Interviewer: How does a binder cover a helical surface where oily side chains lie among charged ones? Our target is a CdiI immunity protein domain-containing protein.

Its sequence is: MTDNYGPYLQMSILAERMAAFYQADPDLELESHLIHFMEEVEVNIGASDFDHGAFMTKIRDRLELAVPVAANSRRDDFLYAVIGALQQRMER

The starting 85-residue minibinder is: SPEVDRLVRRAEKIAKQVRRAADKIPHGPDYEEINRVFNESLEILDELIALYAKTKDKRDRKRLMDIFHELIAALMNLAKALLAQ

Co-folded model of the target and the binder:
Amino acid sequence: MTDNYGPYLQMSILAERMAAFYQADPDLELESHLIHFMEEVEVNIGASDFDHGAFMTKIRDRLELAVPVAANSRRDDFLYAVIGALQQRMER
Amino acid sequence: SPEVDRLVRRAEKIAKQVRRAADKIPHGPDYEEINRVFNESLEILDELIALYAKTKDKRDRKRLMDIFHELIAALMNLAKALLAQ
């Protein structure tokens, strides 16, 4: 039985994979991975009746659930950076 | 490397399937197809991460990085198409 993935869950899962890739790549900088993720979230999402603030809040909340209690890995650094960028974007 | 070549080709193939699934969404999403391509993509993303971590050749590392980001972009576009519903 395969669960259906909603788009917010899909995007948080993809952020976790980008974080794992960042952890595996000592030559890549956090900013490069963060830019790729934020571009895909912001630039590729249509502007119709979509509430960007609510979207960013849902993504942030899902990513916070994924961060482990002992957060010292590069994966967790990426997830915290994404969480911080989403919060800053929402506060303006 | 033959291992890198094979995984890059698999990733290219699934990225095309993801894009095709996304193109259908405005005309009626096929959720079985969407779930299948998303699940297969996650497996391939995990294989790309694992192979990238043990690949020393810079040309092969760049090929793996490029296709990883191409697949991520296709999957983000799929999610975007679902949100536009």
């Amino acid at each position: 039985m395969t669960d259906n993935y909603g788009p917010y869950l899909q995007m948080s899962i993809l952020a976790e994979r980008m974080a794992a890739f960042y952890q595996a790549d000592p030559d890549l900088e956090l900013e490069s991975h963060l830019i790729h993720f934020m571009e895909e979230v912001e630039v590729n999402i249509g502007a119709s009746d979509f509430d960007h603030g609510a979207f960013m809040t849902k993504i942030r909340d899902r990513l916070e659930l994924a961060v482990p209690v002992a957060a010292n890995s590069r994966r967790d650094d990426f997830l915290y950076a994404v969480i911080g960028a989403l919060q800053q974007r929402m506060e303006r | 490397s033959p291992e890198v070549d094979r995984l890059v080709r698999r990733a290219e193939k699934i990225a095309k399937q993801v894009r095709r699934a996304a193109d259908k969404i405005p005309h009626g999403p096929d959720y079985e197809e969407i779930n299948r391509v998303f699940n297969e993509s996650l497996e391939i993303l995990d294989e790309l991460i694992a192979l990238y971590a043990k690949t020393k050749d810079k040309r092969d590392r760049k090929r793996l990085m490029d296709i990883f980001h191409e697949l991520i972009a296709a999957l983000m576009n799929l999610a975007k198409a679902l949100l536009a519903q």

Designer: It has to bury nonpolar surface without stranding charges away from water. All structures and binding effects here are computed, not measured.

Interviewer: What happens with M65A and L83A, on the binder's third helix?

Designer: M65 rests against target F21 and L28, and L83 against target P7, Y8 and M11. The modelled interface improves, making this the running best. A65 keeps F21, while A83 keeps P7 and Y8. Trimming may let the helix settle better, though neither mutation can take the credit alone.

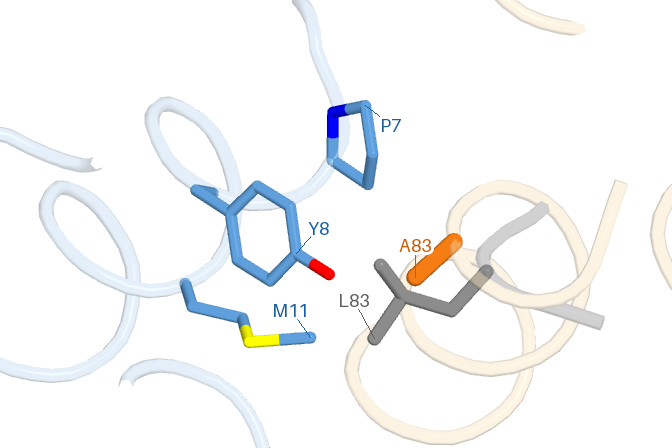
L83A near target P7, Y8 and M11, with the old binder laid onto the new pose, the old side chain gray, the new orange and target residues blue. Dashes in these pictures mark polar contacts in a single prediction; the description keeps to bonds found in a majority of the models.

Interviewer: And A79L, on the same helix?

Designer: A79 touches target P7, Q10 and M11. The mutation is predicted to strengthen binding and is kept. Leucine exchanges P7 for target L14, probably filling more of this nonpolar patch.

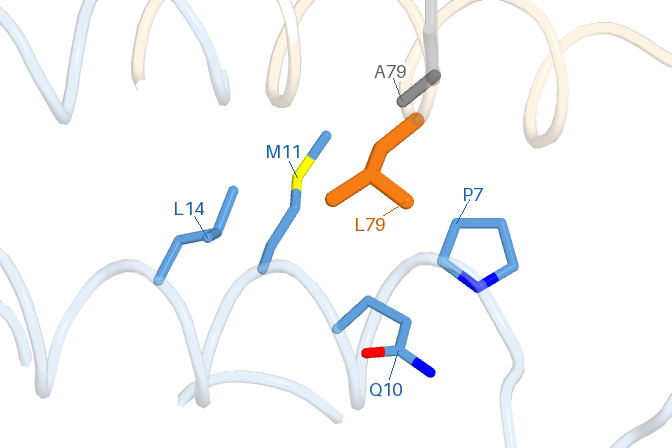
A79L beside target P7, Q10, M11 and L14.

Interviewer: What about D46G with M76F?

Designer: D46, on the second helix, forms a salt bridge with target R17, while M76 meets target M11, L14, F37 and E40. The modelled interface improves greatly, and both mutations carry forward. F76 keeps those partners and adds target M18. The salt bridge goes, but binder L42 now lies against R17 and makes a backbone hydrogen bond with it. Better filling by the ring, more room for R17, or both could be responsible.

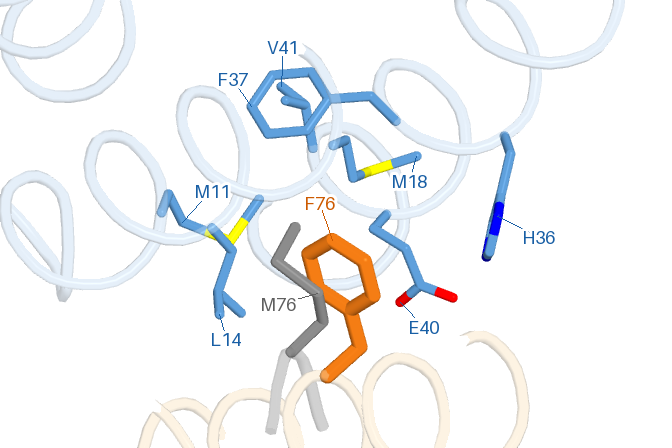
M76F among target M11, L14, M18, F37 and E40.

Interviewer: How does E43V fare?

Designer: E43, on the second helix, has no lasting target contact. Predicted binding is essentially unchanged, so the running best stands. Valine finds no partner either, which probably explains the indifference.

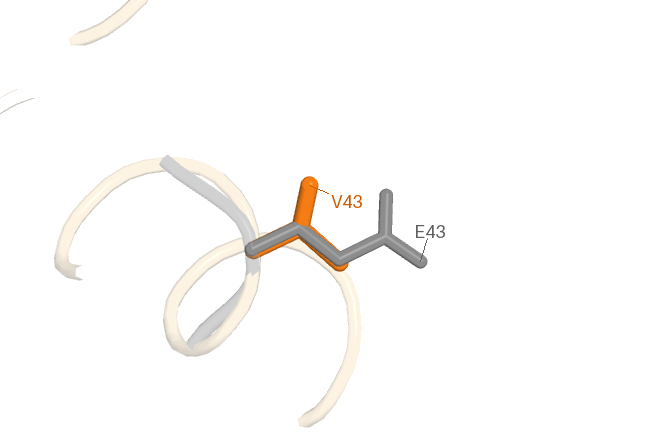
E43V, with no target residue close enough to draw.

Interviewer: What does F76V do?

Designer: F76 sits among target M11, L14, M18, F37 and E40. The modelled interface deteriorates sharply. Valine keeps only M11 and E40, and the binder shifts, suggesting that this short side chain cannot span the site.

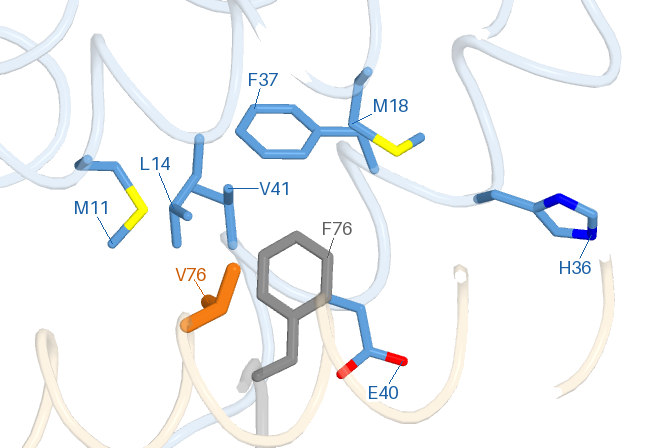
F76V among target M11, L14, M18, F37 and E40.

Interviewer: And A83M?

Designer: Near the binder's end, A83 now grazes target N44, A47, S48 and F50. The modelled interface holds level, and alanine stays. Methionine reaches target P7, N44, S48, F50 and F55, while binder F76 loses target M18. Added contacts need not bring a net gain.

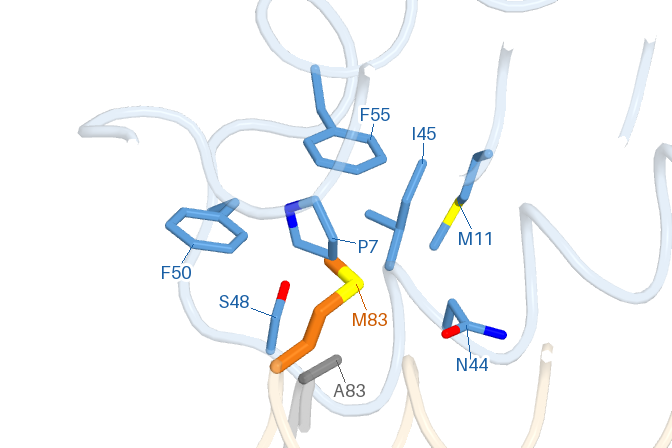
A83M near target P7, N44, S48, F50 and F55.

Interviewer: What about I49W, on the second helix?

Designer: I49 nestles against target R17, A20 and F21. This is predicted to weaken binding severely. The design has no reliable placement on the target, so its contacts are unknown, but tryptophan may be too bulky here.

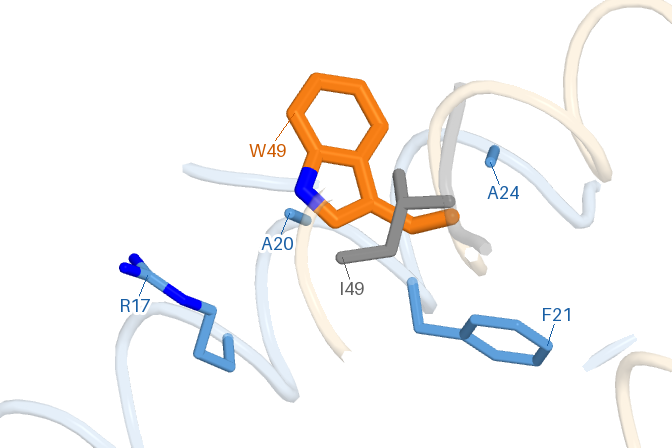
I49W beside target R17, A20, F21 and A24.

Interviewer: How do R61K and A84H do together?

Designer: At opposite ends of the third helix, R61 brushes target A24, D25 and P26, and A84 brushes target A47. Predicted binding hardly moves, and neither is kept. K61 has no stable partner, while H84 hydrogen-bonds to the backbone of A47. Water may compete for so peripheral a bond.

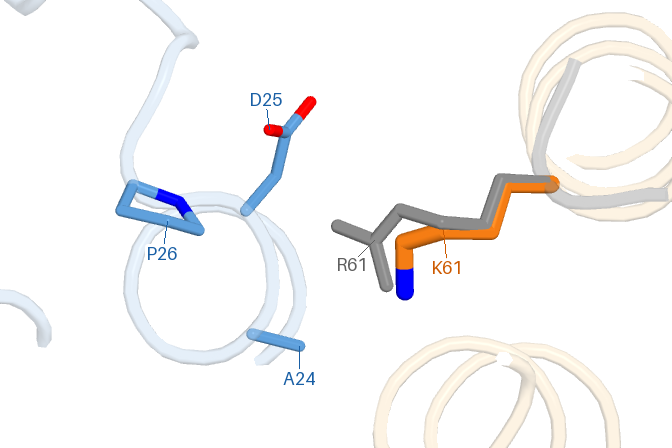
R61K near target A24, D25 and P26.

Interviewer: And L79G with K80E?

Designer: L79 contacts target Q10 and M11, and K80 contacts target V43. The modelled interface deteriorates badly. The binder shifts, with G79 only skimming target P7 and M11, and E80 meeting target N44. Glycine removes packing and tends to loosen helices, but the charge reversal could also contribute.

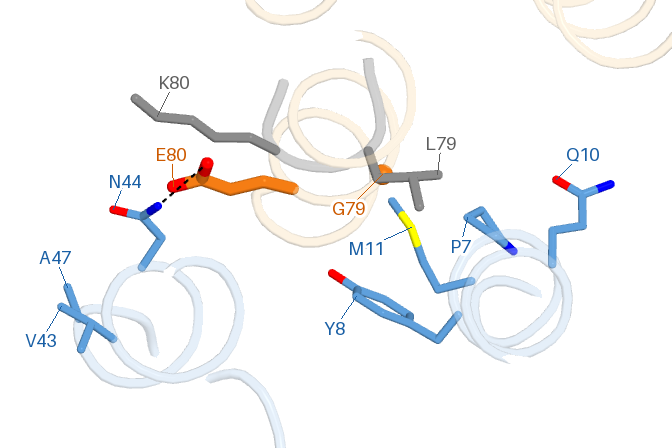
L79G and K80E near target P7, Q10, M11, V43 and N44.

Interviewer: What follows from L45Y and A65H?

Designer: L45, on the second helix, leans on target R17, and A65 lightly touches target F21. The pair is predicted to weaken binding greatly. No trustworthy arrangement emerges. Either larger side chain might crowd the interface, and this design cannot separate them.

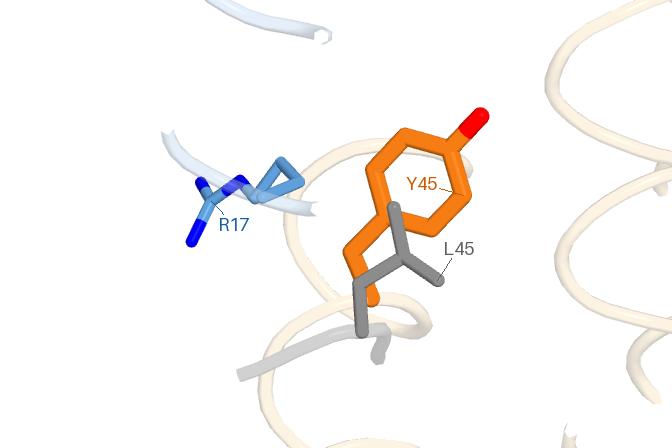
L45Y beside target R17.

Interviewer: What about N35D with G46D?

Designer: On the second helix, N35 now lacks a steady partner, and G46 just grazes target R17. The modelled interface deteriorates markedly. D35 stays unengaged, while D46 restores the salt bridge to R17 and binder L42 loses its backbone hydrogen bond there. That suggests R17 is better served by space than by a countercharge, although N35D may share the blame.

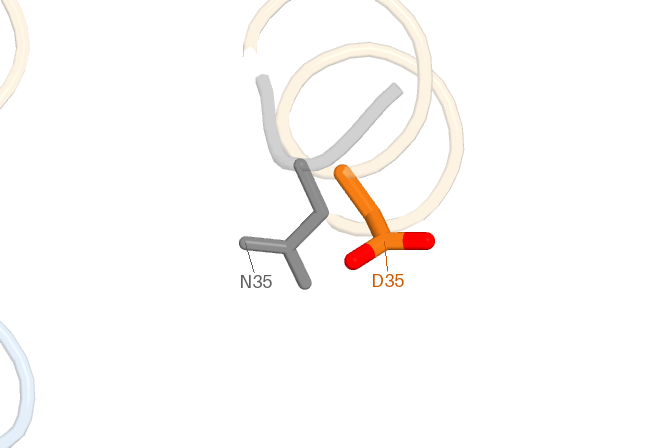
N35D, with no target residue near enough to draw.

Interviewer: And F68D, on the third helix?

Designer: F68 lies against target F21. Binding is predicted to weaken drastically, with no dependable placement of the binder. Aspartate probably puts a charge, which is costly to bury, where aromatic rings had met.

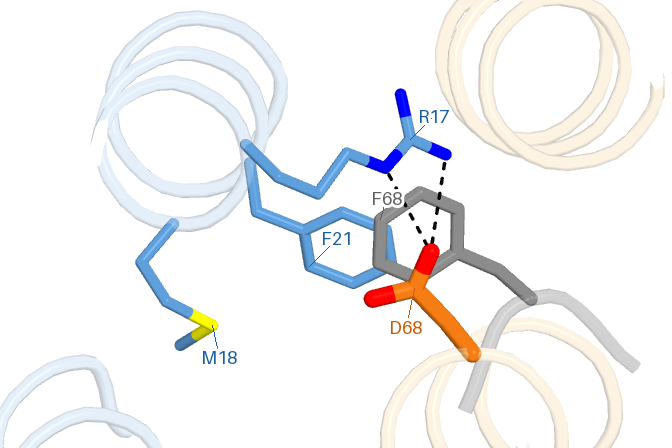
F68D near target R17, M18 and F21.

Interviewer: How does S41A with F76M turn out?

Designer: S41, on the second helix, makes no regular target contact, and F76 touches target M11, L14, M18, F37 and E40. The modelled interface deteriorates steeply. Methionine loses M18 but gains target V41 and a backbone hydrogen bond with target N44, while binder L42 lets go of target R17. A flexible chain probably fills the site less well than a ring, though an effect of S41A cannot be excluded.

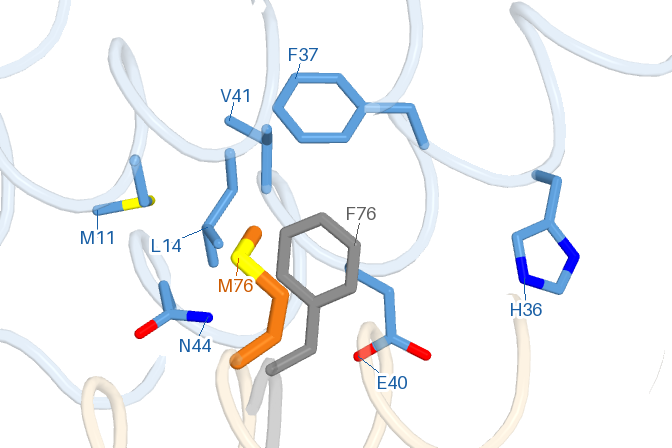
F76M among target M11, L14, F37, E40, V41 and N44.

Interviewer: What does A83P do?

Designer: A83 has only glancing contact with target N44, A47, S48 and F50. Proline is predicted to weaken binding substantially, and it makes no lasting contact. Since the larger methionine is tolerated, the likely cause lies in the backbone: proline lacks the amide hydrogen that a helix uses.

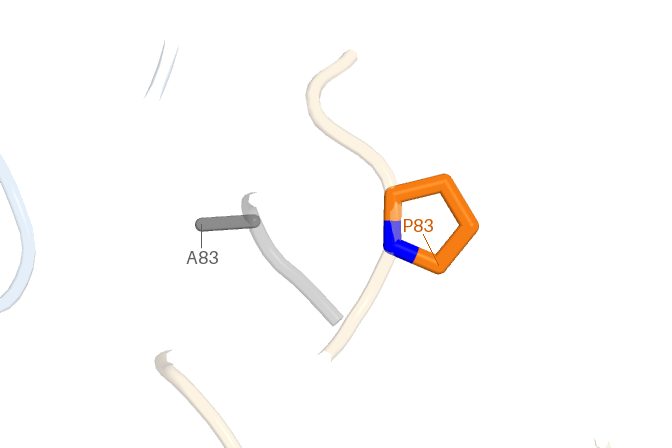
A83P, with the old binder laid onto the new pose and no target residue close enough to draw.

Interviewer: And F76S?

Designer: F76 links target M11, L14 and M18 with target F37 and E40. Predicted binding weakens severely, and the complex has no convincing arrangement. Small, polar serine presumably leaves that largely oily site unfilled.

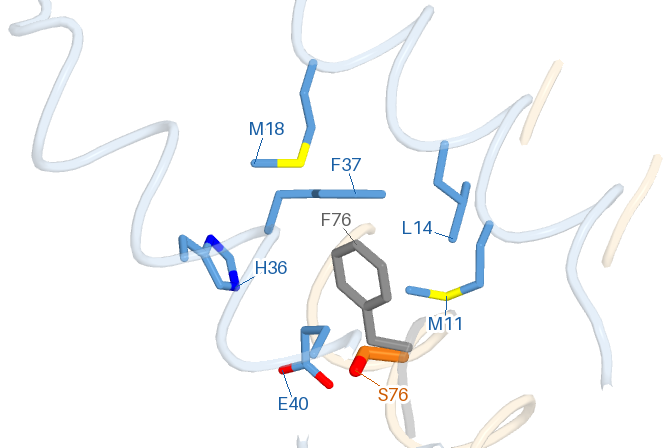
F76S laid onto the earlier design's pose, near target M11, L14, M18, F37 and E40.

Interviewer: What about F76I?

Designer: The ring starts with those same partners. With isoleucine, the modelled interface deteriorates greatly. It retains target M11, F37 and E40 but misses L14 and M18, so hydrophobicity without the ring's reach and shape seems insufficient.

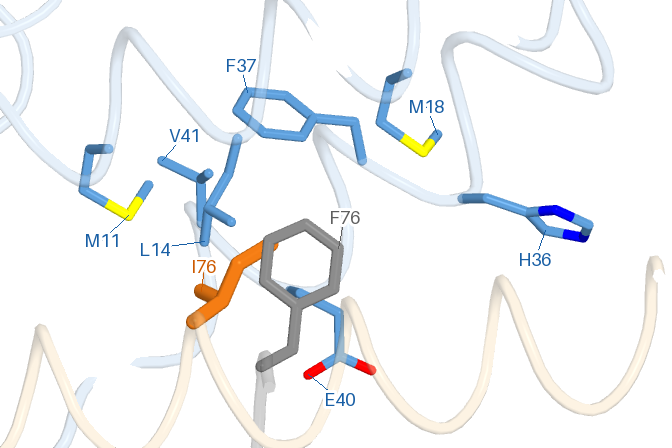
F76I among target M11, L14, M18, F37 and E40.

Interviewer: How do A53V and A83V fare?

Designer: A53, on the second helix, skims target A24, and A83 skims target N44, A47, S48 and F50. Predicted binding stays about the same, as does the running best. V53 settles against A24, and V83 against target P7, N44, S48 and F50. These edge contacts apparently add little.

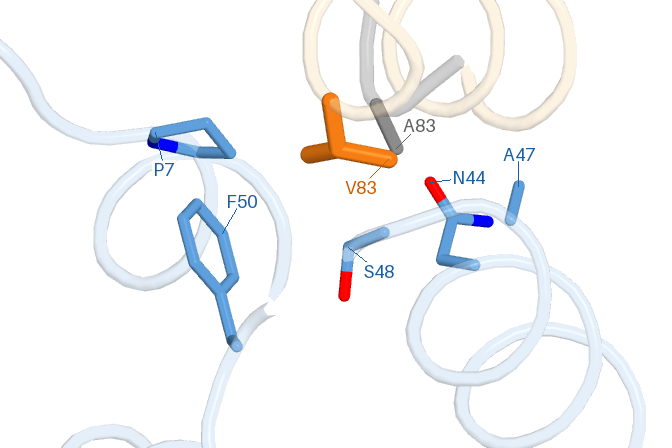
A83V near target P7, N44, A47, S48 and F50.

Interviewer: And I72L with F76P?

Designer: I72 brushes target L14, M18 and H36, a helical turn from where F76 meets target M11, L14, M18, F37 and E40. The pair is predicted to weaken binding sharply, leaving no credible placement. Proline probably disrupts the helix as well as removing the ring, but the effect of I72L alone is unknown.

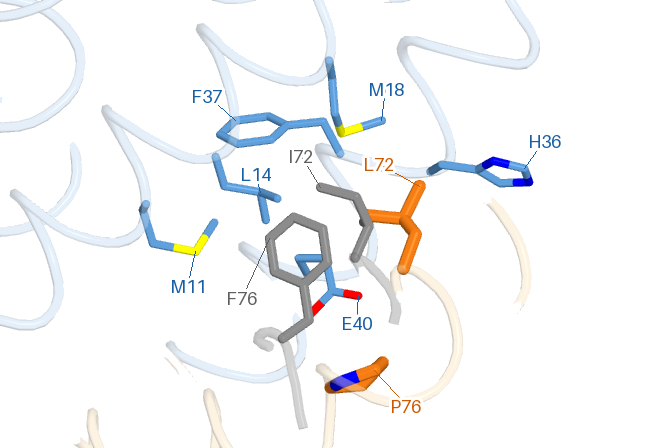
F76P and I72L near target M11, L14, M18, H36, F37 and E40.

Interviewer: Which design is best overall?

Designer: The one carrying D46G, M65A, M76F, A79L and L83A. Its interface is modelled with confidence and improves greatly on the start.

Its sequence is: SPEVDRLVRRAEKIAKQVRRAADKIPHGPDYEEINRVFNESLEILGELIALYAKTKDKRDRKRLADIFHELIAALFNLLKALAAQ

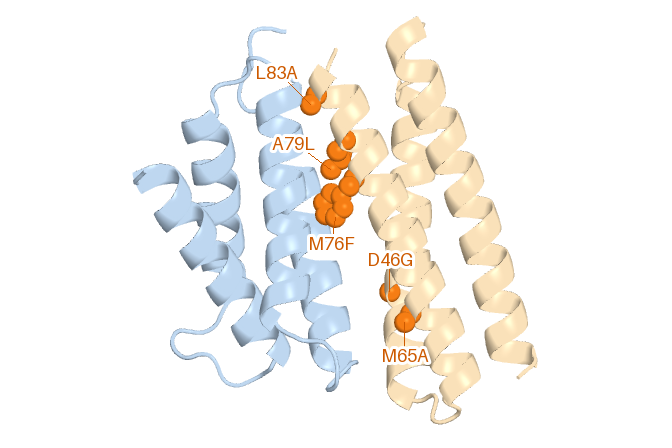
The final complex, with the target pale blue, the binder pale orange and side chains that differ from the start as orange spheres.

Interviewer: So what does this target want from a binder?

Designer: The predictions favor a mostly nonpolar face across two helices. The clearest preference is phenylalanine at binder position 76, spanning target M11, L14, M18, F37 and E40. Nearby, they favor leucine at 79 against target Q10 and M11, an aromatic ring at 68 against target F21, and isoleucine over tryptophan at 49. Binder F38 and L75 cover target L14, and binder Y52 hydrogen-bonds to target D25, though these positions are untested.

Around target R17, the favored arrangement has binder L42 and L45 alongside and glycine at 46, with the caveat that the evidence comes from paired mutations. The predictions argue against shrinking position 76, putting aspartate at 68, crowding 49 or placing proline in the third helix. Extra contacts at the rim bring little predicted benefit.